# Side-chain replacements in a minibinder against plasmid stabilization protein

The target was plasmid stabilization protein.

Target sequence: MNVIYLESLKKDLKKIKDKKLLKNLSAVFIKLEDVDDLLKISSVKKLSGHPDAYRIRIGDYRLGIYYNENKLSIARFTEINEVSIARFVKRNDIYKVFP

Starting binder sequence: QDMSIEEFARDPELRGIYERVKRRAKRILRIFLRAGLSRDQALDAFPRYARAHPGPLSREMSSQQFEDLGAIAMDELQ

All structures and all effects of sequence changes described here were computed predictions, not measurements.

## Binder helices 2 and 3

The first step was R34A, which removed a long, positively charged side chain from helix 2. The starting design, which served as the parent, could not be placed reliably on the target, so R34 had no assignable partners. This replacement in the binder was predicted to weaken binding. The variant's placement was also uncertain, leaving no contacts to explain the result.

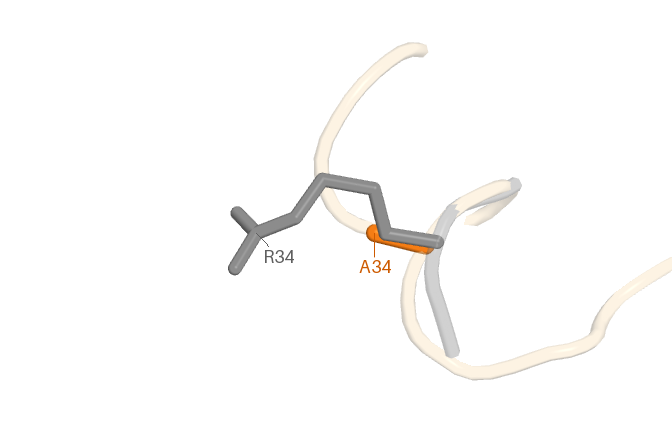
R34A, with the old binder laid onto the new pose and no target residue near enough to draw; close-ups show the old side chain in gray, the new one in orange and target residues in blue. The close-ups each come from a single predicted structure, whose polar contacts are dashed; the text counts only contacts that most of the models share.

A35M lengthened the neighboring side chain, an alanine whose contacts were equally unknown. Compared with the parent, the A35M variant ranked lower for predicted binding. Methionine offered more hydrophobic surface, but no dependable binding mode emerged.

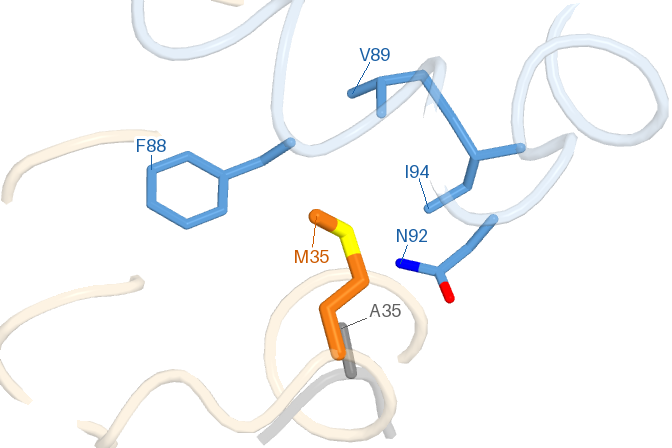
A35M, with the old binder superposed on the new pose and target F88, V89, N92 and I94 drawn.

In helix 3, Q41E turned a neutral amide with no established partner into an acid of similar size. With this replacement, affinity for the target was expected to decrease. The complex remained too uncertain to tie that to any particular charge on the target.

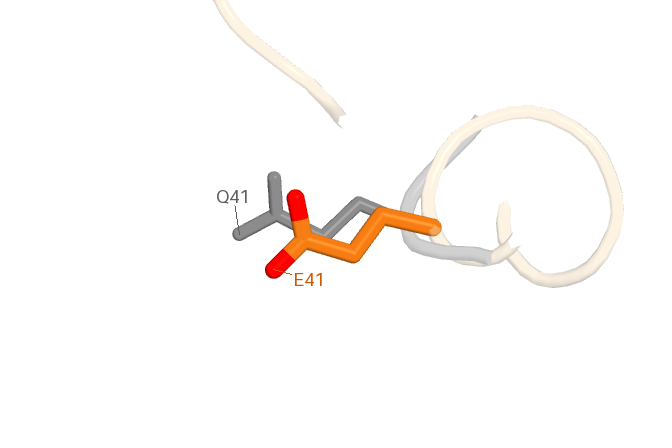
Q41E, with the old binder laid onto the new pose and no target residue within drawing distance.

A35W put the largest aromatic side chain in place of the binder's A35, which still had no defined surroundings. The computed outcome for engagement of the target was a loss. Like methionine, tryptophan left the binder without a credible position, so I could not say whether bulk was the cause.

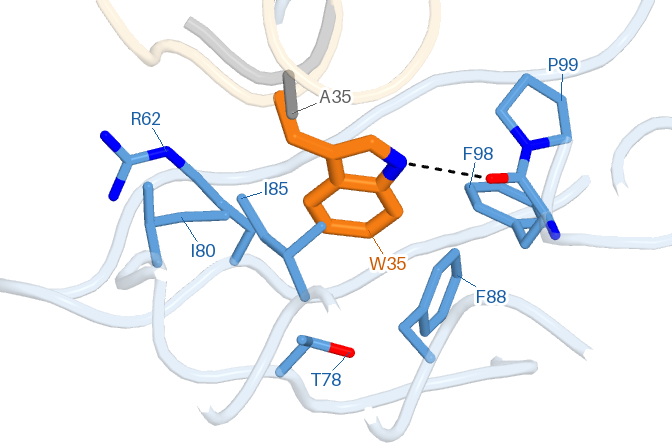
A35W, with the old binder overlaid on the new pose, among target residues including R62, I80, F88 and F98.

A35E gave the same unassigned position a negative charge. Given this replacement, the binder was predicted to bind the target worse. No trustworthy contacts appeared for the glutamate, and alanine stayed.

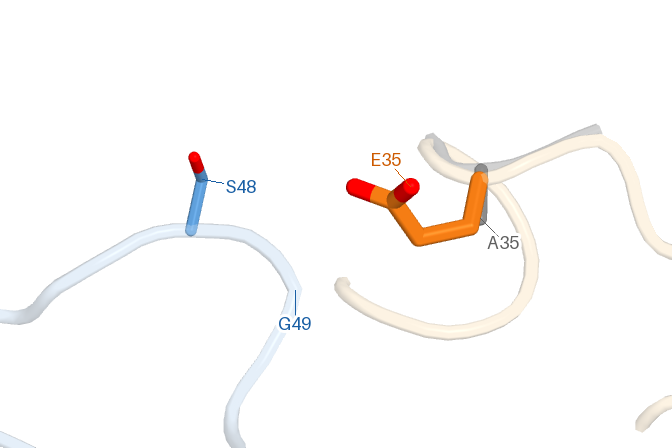
A35E, with the old binder laid onto the new pose and target S48 and G49 shown.

Q41G removed the side chain of binder Q41, whose partners remained undetermined. Frankly, the mutant looked like a setback in the prediction. Its docking was unresolved as well; glycine tends to destabilize helices, but that was only a possible contribution.

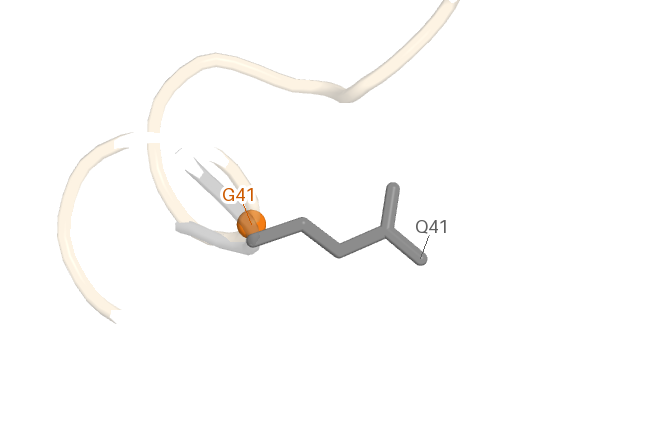
Q41G, with the old binder superposed on the new pose and no target residue close enough to show.

I31A trimmed a branched hydrophobic residue in helix 2, again one without assignable contacts. This truncation in the binder weakened modelled binding to the target. The variant gave no reliable interface to interpret, and the starting design remained the parent.

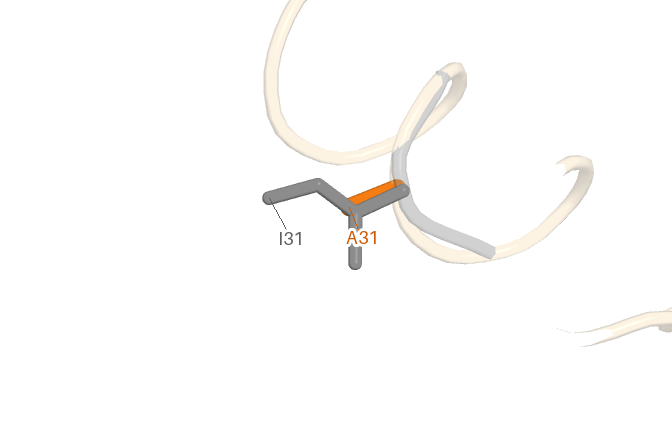
I31A, with the old binder overlaid on the new pose and no target residue near enough to appear.

## The binder's connecting loop

L37V changed a leucine in the loop between helices 2 and 3, also without known partners, to a shorter, beta-branched residue. Set against the parent, the variant ranked lower for predicted binding. Its position on the target was still doubtful, so contacts offered no explanation.

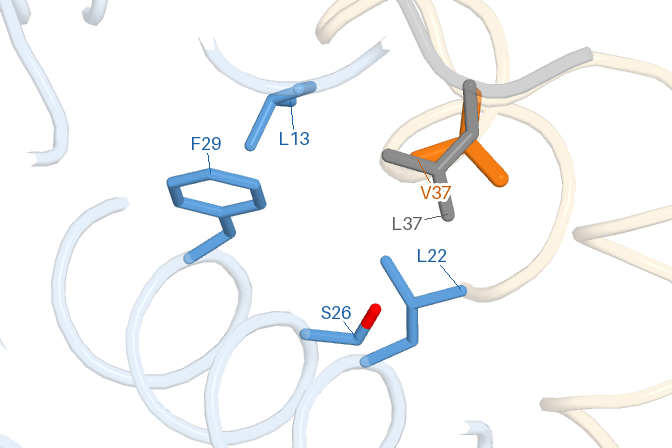
L37V, shown with target L13, L22, S26 and F29.

L37G took the side chain off that same leucine entirely. With this replacement, affinity was expected to increase greatly. The binder now had a well-defined placement, in which G37 only grazed target L13, so the gain was unlikely to come from that contact itself. I inferred that glycine either made room for the flanking helices to settle on the target or allowed a backbone turn that leucine and valine disfavor. L37G was carried forward in the new parent.

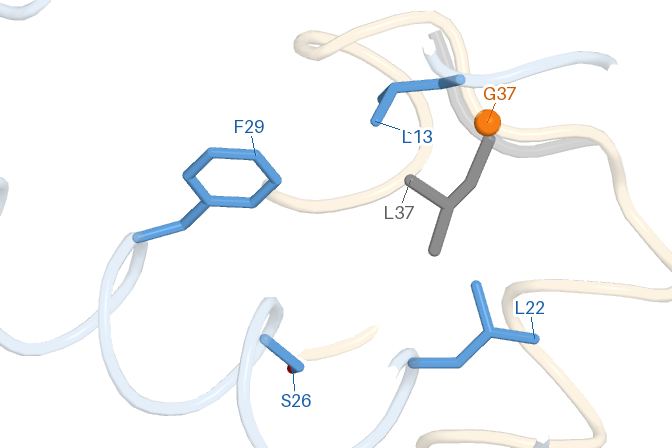
L37G, shown with target L13, L22, S26 and F29.

## The hydrophobic face of binder helix 2

I28L moved the branch point of a binder side chain that rested against target I30. The predicted outcome for engagement of the target was an improvement. L28 kept the contact with I30 and also reached target S26, one helical turn away. The two side chains are isomers, so shape was the likely reason, perhaps helped by leucine's greater preference for helices. The parent now carried both I28L and L37G.

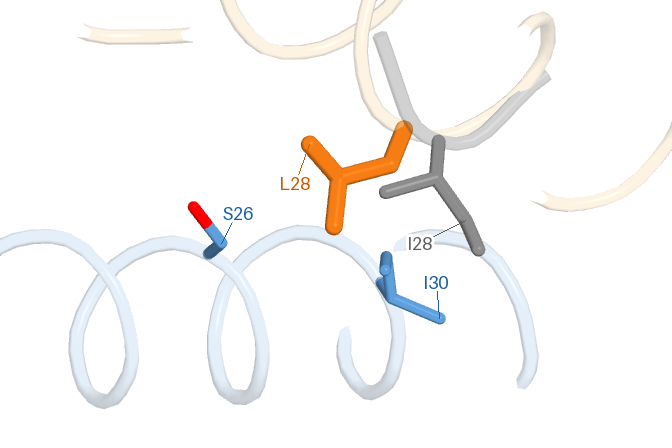
I28L beside target S26 and I30.

F32L replaced a binder aromatic ring that lay against target L22, L25, S26 and F29. Given leucine here, the binder was expected to bind far worse. It could no longer be positioned with confidence. The broad ring probably covered this largely hydrophobic stretch of target helix in a way that a smaller aliphatic group could not, and F32 was retained.

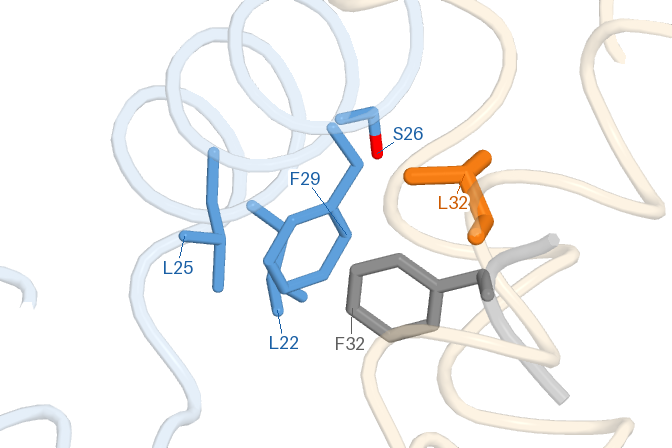
F32L, with the variant laid onto the parent's pose beside target L22, L25, S26 and F29.

## Helix 3 and the region around the loop

R48D reversed a charge in binder helix 3. R48 leaned on target K19 and K23, with its positive charge close to that of K19. In the prediction, the mutant looked like a long stride backward, and it was dropped. D48 touched only K23, and the salt bridge between binder D44 and target K19 disappeared too. An acid near lysines might have seemed the better match, but the arginine's length apparently mattered more, providing packing and perhaps holding the local geometry that let D44 pair with K19.

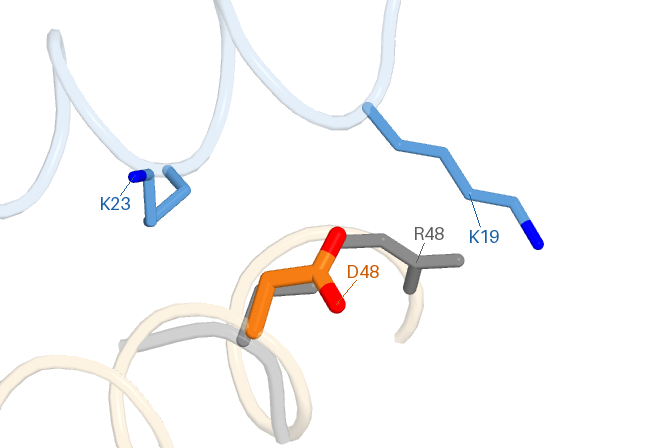
R48D beside target K19 and K23.

A35V added two methyl groups to binder A35, which in this parent sat against target Y5 and F29. This replacement near the end of helix 2 was predicted to weaken binding sharply. The variant had no dependable placement. Alanine probably let the helix approach the two aromatic rings closely, where a branched side chain would crowd them. That agreed with the earlier losses for methionine, tryptophan and glutamate, although those came from a different parent.

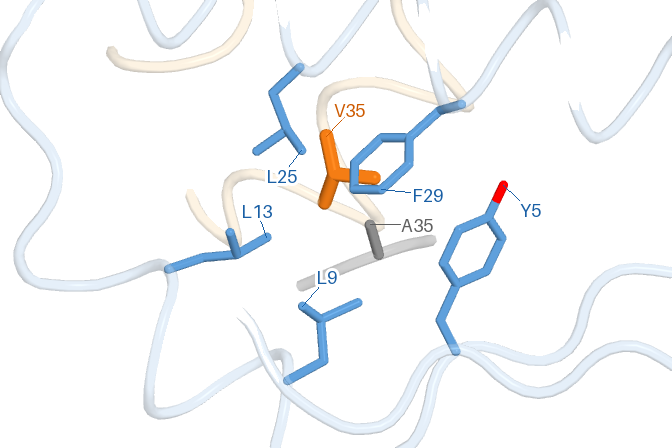
A35V, with the variant superposed on the parent's pose and target Y5, L9, L13, L25 and F29 drawn.

G37L restored the original loop leucine while keeping L28, replacing the glycine that just brushed target L13. Benchmarked against the parent, this variant ranked far lower for predicted binding. L37 did press against L13, and binder F32 gained a contact with target I30. However, binder L28 lost target S26, binder I31 lost target I30, and F32 lost target L22. The leucine seemed to make its local contact at the cost of shifting helix 2 across the target, which supported the idea that this loop needed glycine. G37 stayed.

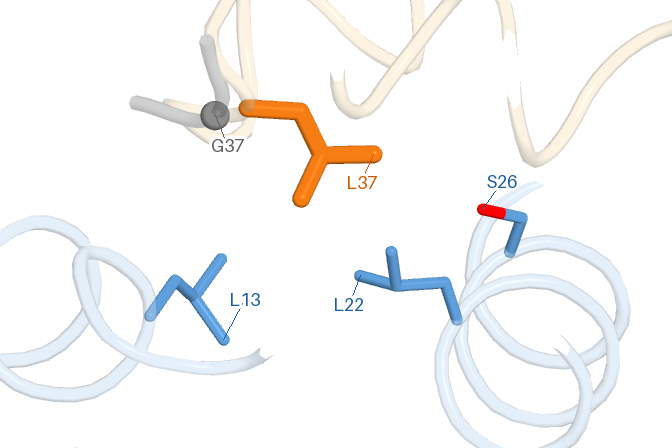
G37L, shown with target L13, L22 and S26.

A52E placed an acid in binder helix 3, where the alanine made only glancing contact with target K23. With this replacement, affinity was expected to decrease. Yet E52 lay against K23 and formed a salt bridge with it, so the contacts did not account for the loss. An exposed ion pair may not repay the cost of desolvating and ordering two flexible side chains. The parent kept its alanine.

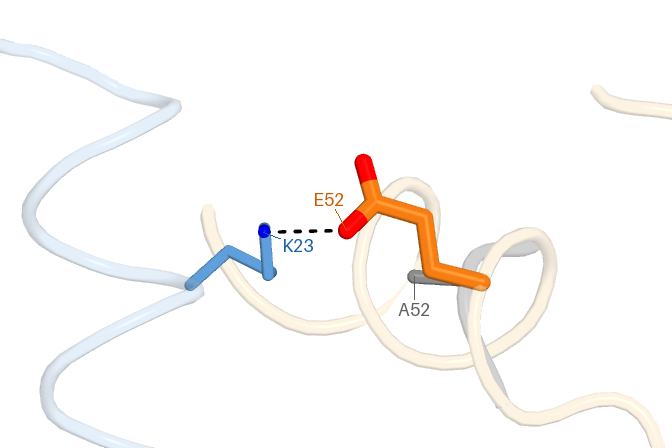
A52E beside target K23.

## Helix 2 along the target helix

R34I substituted a branched hydrophobic residue for a binder arginine that lay against target Y5 and formed a salt bridge with target E33. The computed outcome for engagement was a large loss. No reliable complex remained, and R34 was kept. Arginine probably suited this site because it offered both a long surface for the tyrosine ring and a charge for the glutamate, whereas isoleucine had neither the reach nor the charge.

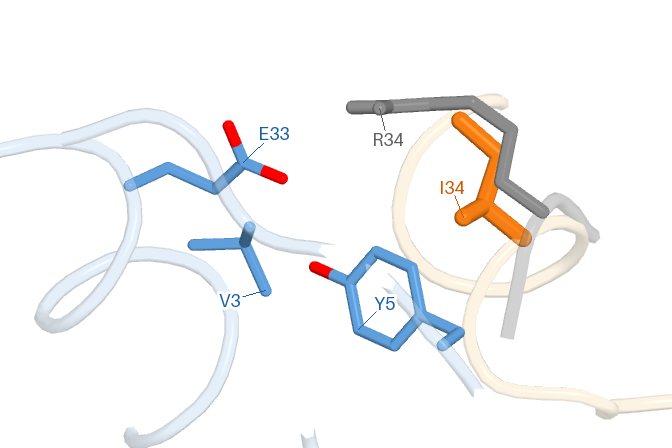
R34I, with the variant laid onto the parent's pose near target V3, Y5 and E33.

R27Y put an aromatic residue in place of the binder arginine that formed a salt bridge with target D34. Given this replacement, the binder was predicted to bind much worse, so the parent stood. The variant's docking was uncertain. Tyrosine can donate a hydrogen bond but cannot reproduce that ion pair, which suggested that the pairing with D34 helped hold helix 2 in register.

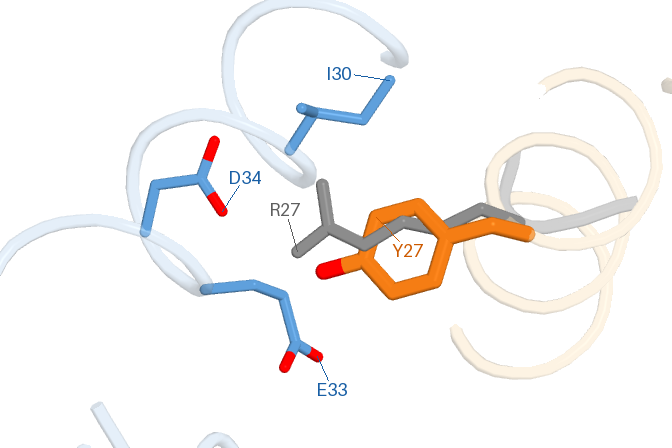
R27Y, with the variant overlaid on the parent's pose near target I30, E33 and D34.

F32E exchanged the binder ring that contacted target L22, L25, S26 and F29 for a carboxylate. Honestly, the modelled mutant looked like a severe setback. As with leucine at this position, no convincing placement survived. The loss of the ring was probably the common cause, and glutamate would also have carried a charge into a mostly nonpolar patch.

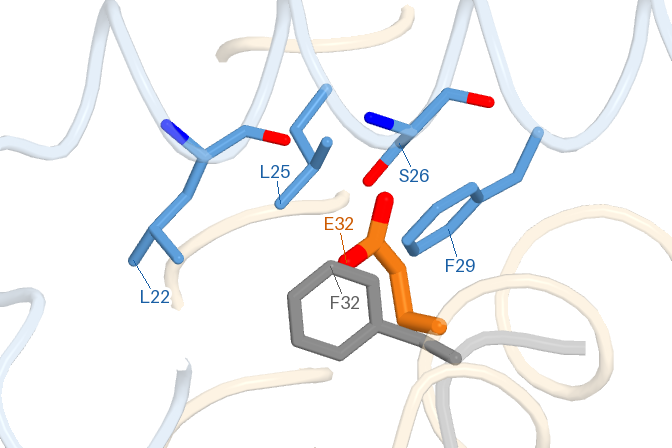
F32E, with the variant laid onto the parent's pose beside target L22, L25, S26 and F29.

## The whole interface

The best design was the starting sequence with I28L and L37G. It ranked far above the start for predicted binding, and its interface was modelled with confidence.

Final binder sequence: QDMSIEEFARDPELRGIYERVKRRAKRLLRIFLRAGGSRDQALDAFPRYARAHPGPLSREMSSQQFEDLGAIAMDELQ

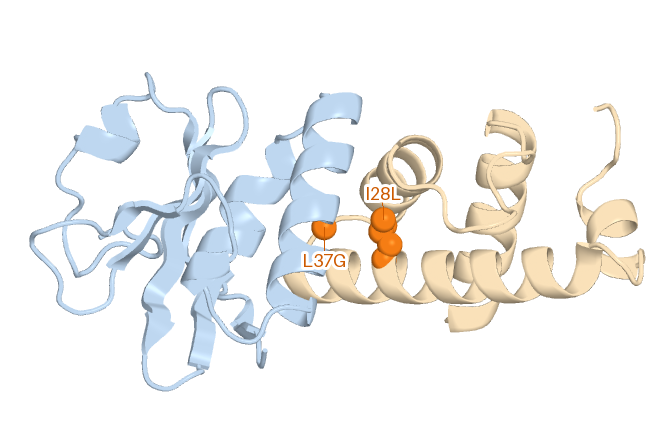
The final complex, with the target in pale blue, the binder in pale orange and the replacements I28L and L37G marked by orange spheres.

The predictions favored a binder that laid a closely fitted hydrophobic face along the target helix from L22 to I30. On binder helix 2, that meant leucine at 28 against target S26 and I30, phenylalanine at 32 across target L22, L25, S26 and F29, and a small alanine at 35 against target Y5 and F29. Binder I31 completed the face by contacting target F29, I30 and E33. This arrangement appeared to depend on glycine at loop position 37, although that residue hardly met the target.

Around this core, the predictions favored arginines at binder positions 27 and 34, paired with target D34 and E33 respectively. On helix 3, the favored design had D44 paired with target K19, and the long R48 side chain against target K19 and K23. Binder Q41 hydrogen-bonded to the backbone of target L13 and I16 and, like binder A45, touched target L22, while binder Y49 covered target A27 and I30. The evidence for several of these was thinner: D44, A45 and Y49 were never varied, and I31 and Q41 were changed only in a parent with no settled placement.

The changes to avoid, by these predictions, were leucine or valine at binder position 37, larger residues at 35, loss of the ring at 32, and uncharged substitutes for the arginines at 27 and 34. Acids at 48 or 52 were also disfavored despite the nearby target lysines. A new local contact or a better match of charges was not enough to raise predicted affinity, which seemed to depend more on keeping both binder helices seated against the target.